Designing a minibinder against a Roadblock/LC7 domain protein

The target is a Roadblock/LC7 domain-containing protein from Myxococcota.

Target sequence: MKRIIQERRGKRSEECAMALRYQLEYSRERGRLDALVVADDGGLLVASAGAEGLCEELGAMAQAFGQTFIPPHDLPSLEGGEIAIRPLRICGEQFYLASLGGGVARDAILERTKLGIKRILDTN

Starting binder sequence: DDDDDDDNDGIRRLIRRFIRILQRLIRRVLERFRERGDRERLREVVELAWRILRVLRQQRREARNSDDPRVIRRARRIARRHLREFRADFGNQ

Predicted starting complex, target first:
């Protein structure tokens, strides 16, 4: 692992990507989510936590439905889990935070996660 | 750029283009039904769009793993059919 030497050079995009990954993994565990992703407006995953196939499907749903508010119970389920999508605007760019599964803590975890993502992307 | 030109050029570009067209159509239709407050139609659009998107993404995965022209032609035919069906049911573009 070559992180120490490259971090001396101060690559902010790599640090942001790692911070996003850690934030999503932490949030997924705390919310008992099956998957959690940040997707850009083109449907590309900026960061993800959970099984790769599930995360890819979440990104596609977030792109397709994220600009129009649709309550989670009106969205199709995925693998039996409920999907939630939150729009996220950072520095003029459109992103989406999308989750699969979880319980009563889901919405609170998503709001906390949005704040963490904004801190990571706005300061960096 | 390199991905578009060199890898799975024709089929990957075709399916990606169809997905983008479908997504623009979905957004327009969803906004129309949301403004009208028509929750039943909104739910119908969401369910159909989701099924179509899953089919198109699966075809993109299969086409990425194949150079067979028959796979390419089938994926194109499937994509065009689903786009036409969505327009017939809910769209007018």
């Amino acid at each position: 692992m070559k992180r120490i030497i490259q971090e001396r050079r101060g690559k902010r995009s790599e640090e942001c990507a790692m911070a996003l990954r850690y934030q999503l993994e932490y949030s997924r565990e705390r919310g008992r989510l099956d998957a959690l992703v940040v997707a850009d407006d083109g449907g590309l995953l900026v960061a993800s936590a959970g099984a790769e196939g599930l995360c890819e499907e979440l990104g596609a749903m977030a792109q397709a439905f994220g600009q129009t508010f649709i309550p989670p119970h009106d969205l199709p389920s995925l693998e039996g889990g409920e999907i939630a999508i939150r729009p996220l605007r950072i520095c003029g760019e459109q992103f989406y935070l999308a989750s699969l599964g979880g319980g009563v803590a889901r919405d609170a975890i998503l709001e906390r996660t949005k704040l963490g993502i904004k801190r990571i992307l706005d300061t960096n | 750029d390199d991905d578009d030109d060199d890898d799975n050029d024709g089929i990957r570009r075709l399916i990606r283009r169809f997905i983008r067209i479908l997504q623009r159509l979905i957004r327009r239709v969803l906004e129309r039904f949301r403004e009208r407050g028509d929750r039943e139609r909104l739910r119908e659009v969401v369910e159909l769009a989701w099924r179509i998107l899953r089919v198109l993404r699966q075809q993109r995965r299969e086409a990425r793993n194949s150079d067979d022209p028959r796979v390419i032609r089938r994926a194109r035919r499937i994509a065009r059919r689903h786009l036409r069906e969505f327009r017939a049911d809910f769209g007018n573009q």

All structures and outcomes here are computed predictions, and none comes from a laboratory measurement.

1. Q: The starting design is the first reference, the design a mutant is compared with. It cannot be placed reliably on the target, so its residues have no known partners. What does Arg34Glu + Val46Ser do, reversing a charge in the binder's first helix and putting a small polar side chain in its second? A: The mutant ranks lower. Its placement is also uncertain, so contacts offer no explanation. The target site contains several acidic residues, which might disfavor an added glutamate, but the two mutations cannot be separated.

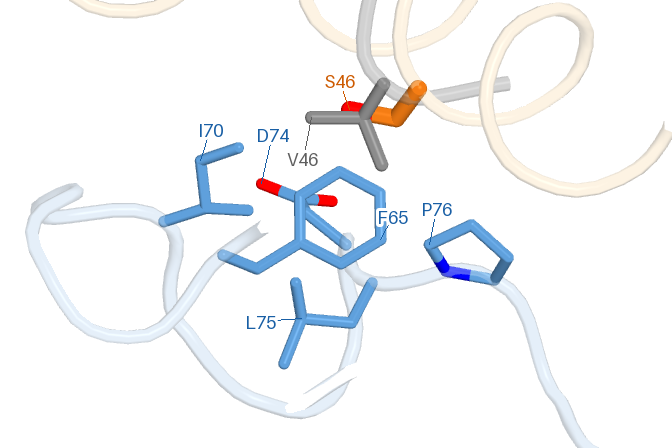
Val46Ser near target Phe65, Ile70 and Pro76, with the old side chain in gray, the new one in orange and the target's residues in blue. The close-ups each come from a single predicted structure, whose polar contacts are dashed; the description keeps to bonds found in a majority of the models.

2. Q: Trp50Ile + Arg57Ala shrinks two side chains in the binder's second helix, neither with established contacts. How does trading an aromatic ring for a branched hydrocarbon, and a positive charge for a methyl group, affect the ranking? A: It stays about the same. No dependable binding arrangement emerges. Either both mutations matter little in this setting or their effects cancel.

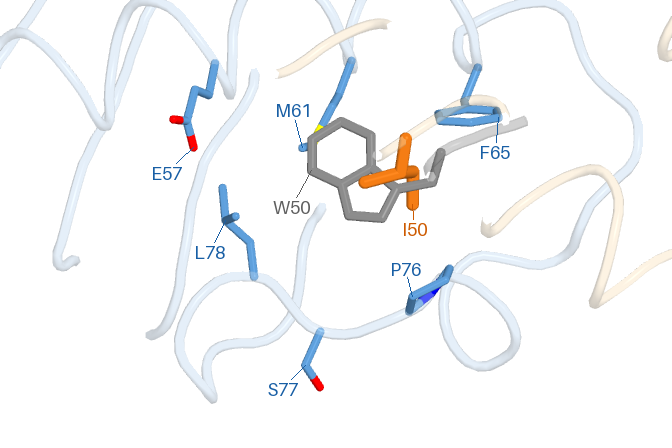
Trp50Ile, shown with target Met61, Phe65, Pro76 and Leu78.

3. Q: Val46Glu + Arg57His puts an acid at one position in the second helix and a mostly neutral ring at another. With no partners known for either old residue, where does this mutant fall? A: It scores below the reference, and again it has no settled position on the target. Both mutants that make Val46 polar have now lost ground. This may reflect a preference for a nonpolar side chain there, although each carries another mutation.

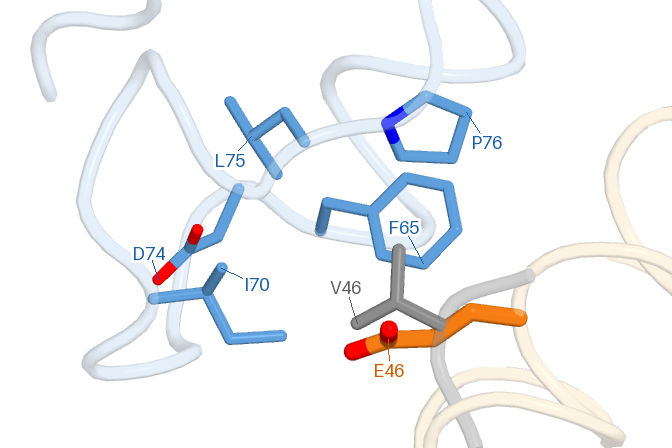
Val46Glu, shown with target Phe65, Ile70, Asp74 and Pro76.

4. Q: Gln23Ser + Trp50Ser places a serine in each of the binder's first two helices, again at positions without defined contacts. What follows from having two smaller, polar side chains? A: Predicted affinity is lower. The model gives no trustworthy complex to inspect. Replacing tryptophan with serine removes a broad nonpolar surface, and serine is a modest helix former, so either packing or helix stability could be involved.

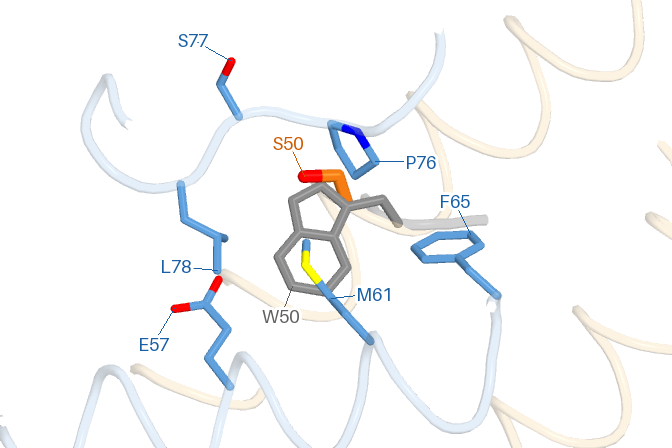
Trp50Ser, shown with target Met61, Phe65, Pro76 and Leu78.

5. Q: Ala49Gly + Trp50Arg alters two neighbors in the second helix, whose partners are unknown. How does the binder fare with a more flexible backbone next to a new positive charge? A: It ranks lower, still without a convincing fit to the target. Glycine tends to loosen a helix, and arginine is costly to bury without an acidic partner. Either could account for the drop.

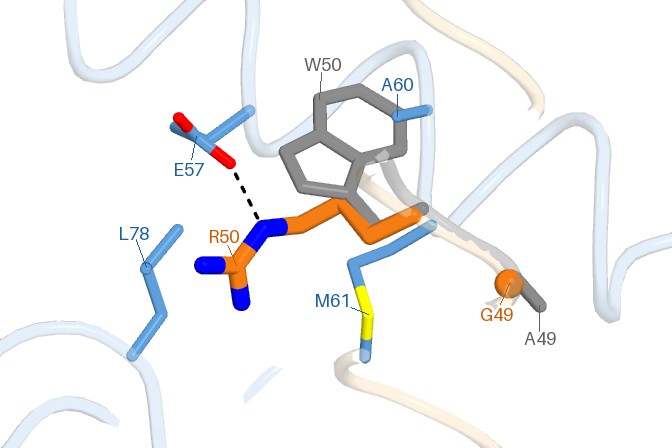
Ala49Gly + Trp50Arg near target Glu57, Met61 and Leu78, with the old binder laid onto the new pose.

6. Q: Asp9Arg + Arg57Ala adds a positive charge near the start of the binder's first helix and removes one from the second. Neither old residue has an assigned contact. Does moving the charge matter? A: The mutant scores about level with the reference, and its placement remains unresolved. Arg57Ala has now appeared in two pairs without shifting the ranking, which suggests that it does not by itself establish an interface.

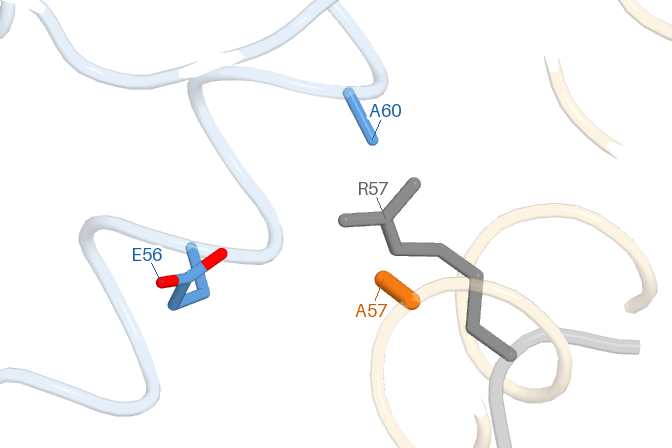
Arg57Ala, shown with target Glu56 and Ala60.

7. Q: Trp50Phe + Arg57Ala returns to the same two positions as mutant 2, where the reference has no defined contacts. What happens with a single aromatic ring at position 50? A: The mutant ranks far higher and becomes the reference, carrying both mutations forward. The complex is now modelled with confidence. Binder Phe50 lies against target Met61, Pro76, Ser77, Leu78 and Ile83, while binder Ala57 rests on target Glu57. Mutant 2 differs only in having isoleucine at position 50, so phenylalanine is what separates those two results. Its flat, nonpolar ring probably fits this largely hydrophobic pocket better than a branched chain does. Whether Ala57 is also needed is not settled by this comparison.

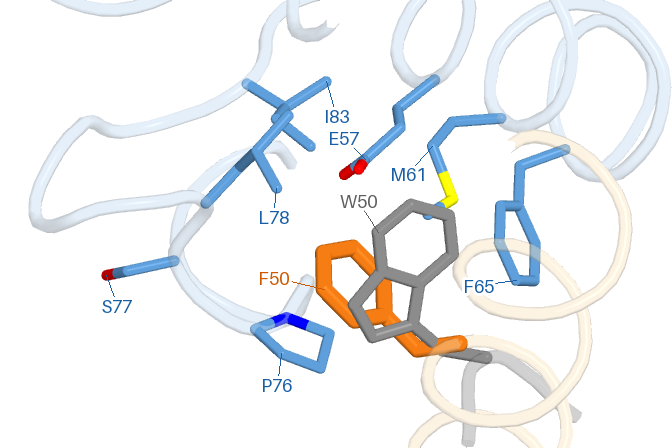
Trp50Phe, shown with target Met61, Pro76, Ser77, Leu78 and Ile83.

8. Q: In the new reference, binder Ile26 sits against target Phe65 and Thr68, and binder Val46 against target Phe65 and Pro76. What does Ile26Val + Val46Ala do by trimming both while keeping them nonpolar? A: Predicted affinity is much lower. Val26 only grazes target Ala64, and Ala46 hardly reaches Phe65 and Pro76. Binder Arg43 gains a salt bridge to target Asp74, but binder Arg61 loses its salt bridge to target Glu52 and its packing against Glu56. The shorter side chains probably leave Phe65 poorly covered, and the new charge pair evidently does not compensate.

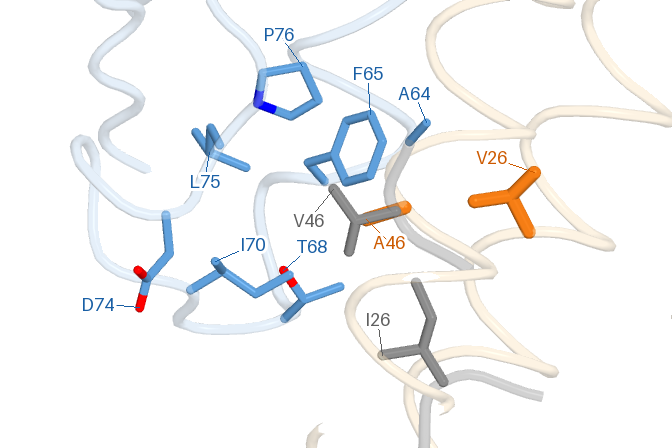
Ile26Val + Val46Ala, shown with target Ala64, Phe65, Thr68 and Pro76.

9. Q: Binder Leu53 nestles among target Met61, Ala64 and Phe65. Binder Arg61 forms a salt bridge with target Glu52 and leans on Gly53 and Glu56. What comes of Leu53Lys + Arg61Gly? A: The mutant falls far below the reference and can no longer be placed reliably. Lysine would bring a charge into a nonpolar patch, while glycine removes the salt bridge and may weaken the helix. Both are plausible causes, and their shares are unknown.

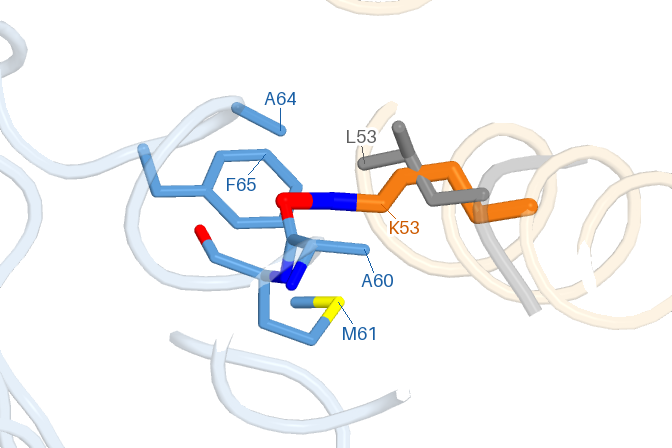
Leu53Lys, shown with target Ala60, Met61, Ala64 and Phe65.

10. Q: Phe50Met + Leu53Lys changes the binder's ring in the pocket around target Met61, Pro76 and Leu78, along with the leucine beside target Ala64 and Phe65. How do two long, flexible side chains perform here? A: They rank much lower, and the binding arrangement becomes uncertain. Methionine is nonpolar but may not reproduce the shape of a ring. Lys53 is common to this mutant and the previous one, making a buried charge a reasonable suspect, though it is never tested alone.

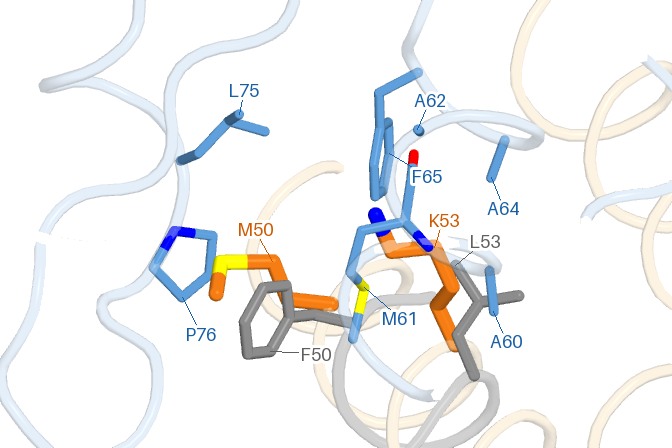
Phe50Met + Leu53Lys near target Met61, Ala64, Phe65 and Pro76, with the mutant laid onto the earlier design's pose.

11. Q: Binder Ile19 touches target Gln63 and Ala64, and binder Ala57 touches target Glu57. Ile19Leu + Ala57Arg swaps the first for its isomer and restores the original arginine beside an acidic patch. What is the result? A: The mutant scores far below the reference, with no dependable fit despite keeping Phe50. Opposite charges need room to pair, and arginine may be too bulky where the helix runs close to the target. The different branching of Leu19 could also contribute.

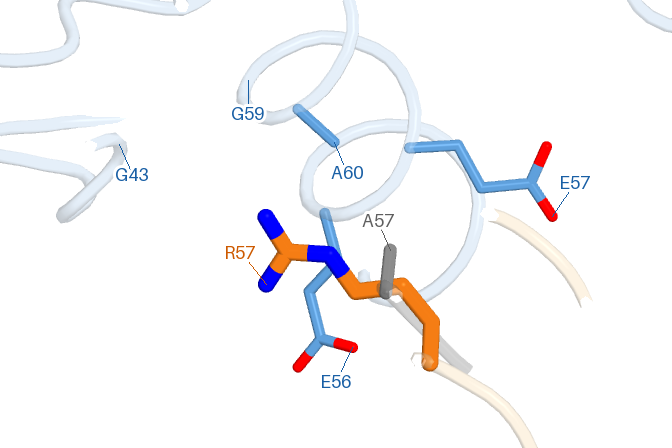
Ala57Arg, shown with target Gly43, Glu56, Glu57 and Ala60.

12. Q: Ile19Met + Ile26Val acts only on the binder's first helix, where Ile19 meets target Gln63 and Ala64 and Ile26 meets target Phe65 and Thr68. How does one longer side chain combine with one shorter? A: The ranking drops sharply. Met19 lies against target Ala60 and makes a backbone hydrogen bond with Gln63, while Val26 keeps Phe65 but loses Thr68. Farther away, binder Phe50 loses target Ser77, and binder Arg61 loses its salt bridge to target Glu52. These distant losses suggest that changes in the first helix can shift how the second sits.

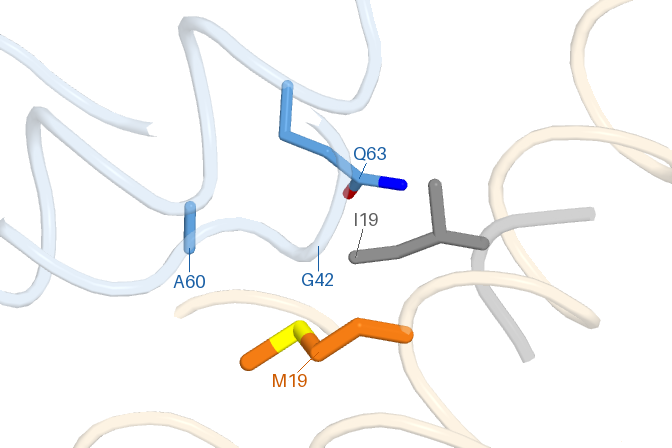
Ile19Met near target Gly42, Ala60 and Gln63, with the old binder laid onto the new pose.

13. Q: Binder Arg54 runs along target Glu57, Met61 and Leu78 and forms salt bridges with Glu57 and Glu79. What happens when it changes together with Ile26, the neighbor of target Phe65 and Thr68, in Ile26Leu + Arg54Ser? A: Predicted affinity is far lower, and the model loses confidence in the complex. Arginine seems well suited to this spot because its hydrocarbon stem covers nonpolar residues while its tip reaches the acids. Serine can do neither, although the change of shape at position 26 may share responsibility.

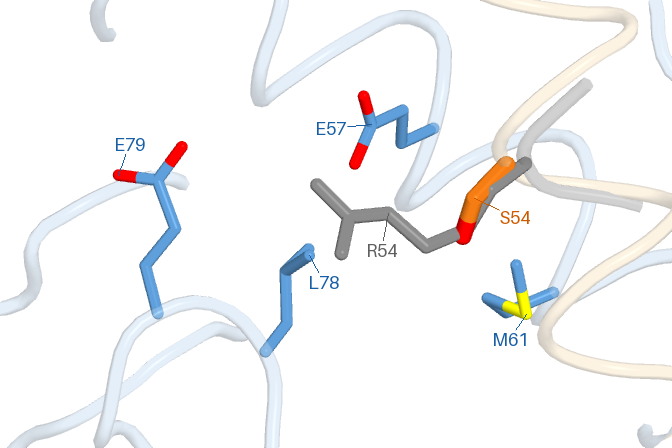
Arg54Ser, shown with target Glu57, Met61, Leu78 and Glu79.

14. Q: Binder Ile26 and Val46 both touch target Phe65, with Ile26 also reaching Thr68 and Val46 reaching Pro76. How does Ile26Asn + Val46Phe fare, making one polar and the other aromatic? A: It ranks far lower and has no well-defined position on the target. Asparagine may be a poor partner for the Phe65 ring, and phenylalanine may crowd the space that valine fills. Smaller, larger and polar replacements for Val46 have all appeared in lower-ranking mutants, always alongside another mutation.

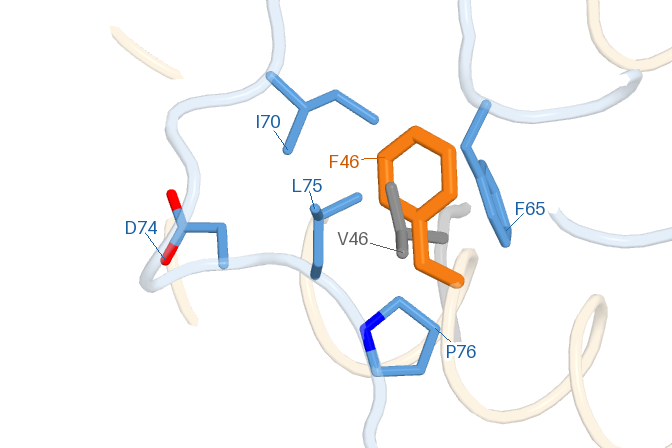
Val46Phe, shown with target Phe65, Ile70, Leu75 and Pro76.

15. Q: Phe50His + Leu56Ala puts a polar ring in the pocket formed by target Met61, Pro76, Ser77, Leu78 and Ile83, and shortens a binder leucine that has no lasting contact with the target. Where does this leave the design? A: It lands far below the reference. His50 keeps Met61 and Pro76 and hydrogen bonds to the backbone of Ser77, but no longer packs against Leu78 or Ile83. Binder Leu53 also loses target Phe65. The hydrogen bond is probably a poor exchange for that nonpolar packing. Ala56 stays clear of the target, though it could affect the binder's own fold.

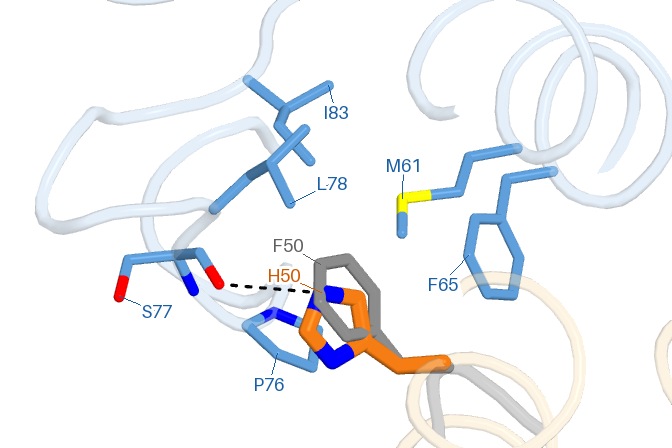
Phe50His, shown with target Met61, Pro76, Ser77, Leu78 and Ile83.

16. Q: In the binder's first helix, Gln23 only brushes target Gln63 and Ala64, and Glu31 has no persistent partner. What does Gln23Gly + Glu31Asn do by removing one side chain and neutralizing the other? A: The mutant ranks far higher and becomes the reference, with both mutations kept. Gly23 still only brushes Gln63 and Ala64, and Asn31 lightly touches target Phe69. Elsewhere, binder Ile19 gains a backbone hydrogen bond with target Gln63 and binder Leu53 gains target Ala60, while binder Val46 loses target Phe65. Glycine may let the helix settle closer, and losing a negative charge may suit the acidic site. These modest contact changes do not fully explain so large a gain, and neither mutation is isolated.

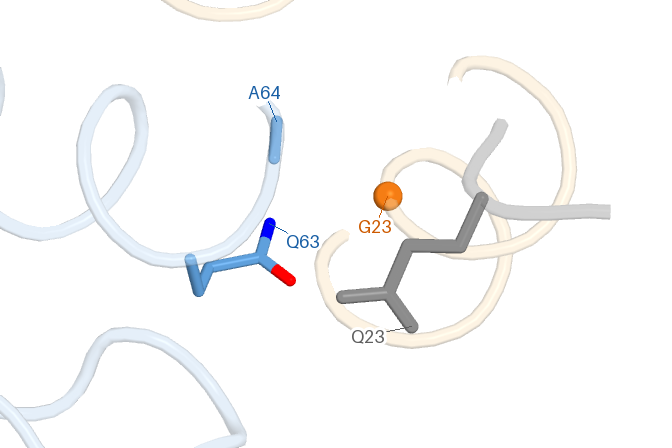
Gln23Gly near target Gln63 and Ala64, with the old binder laid onto the new pose.

Mutant 16 is the best design overall. It carries Gln23Gly + Glu31Asn + Trp50Phe + Arg57Ala, ranks far above the starting design and has a confidently predicted interface.

Final binder sequence: DDDDDDDNDGIRRLIRRFIRILGRLIRRVLNRFRERGDRERLREVVELAFRILRVLAQQRREARNSDDPRVIRRARRIARRHLREFRADFGNQ

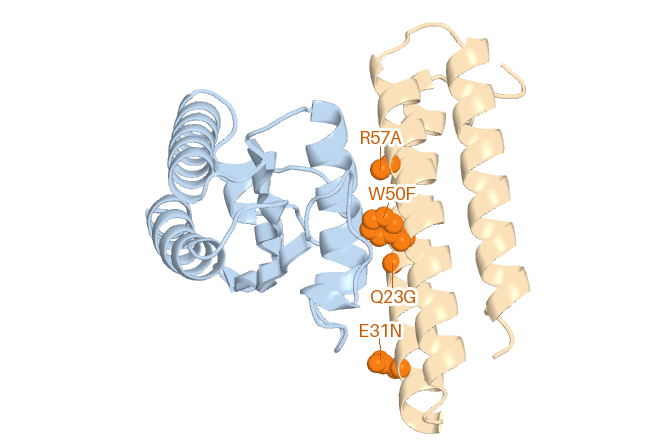
The whole final complex, with the target in pale blue, the binder in pale orange and the side chains that differ from the start as orange spheres.

For this target, the predictions favor a nonpolar center supplied mainly by the binder's second helix. Phe50 has the clearest support, with its ring against target Met61, Pro76, Leu78 and Ile83. Beside it, binder Leu53 covers target Ala60, Met61, Ala64 and Phe65, and the compact Val46 meets target Ile70 and Pro76. From the binder's first helix, Leu30 covers target Phe65 and Thr68, Arg34 lies on Phe69, and Ile19 and Arg27 hydrogen bond with Gln63.

Around that center, the predictions favor long, positive side chains facing the target's acids. Binder Arg54 pairs with target Glu57 and Glu79, while binder Arg61 and Arg64 pair with target Glu52 and Glu56. Small residues appear to suit binder positions 57 and 23, as does a neutral one at 31, although these were only changed in pairs.

The same paired evidence argues against a charge at binder position 53, a polar residue at 50, resizing Val46, replacing Ile19 or Ile26, or removing Arg54 or Arg61. In these models, an extra hydrogen bond or salt bridge does not make up for disturbed packing.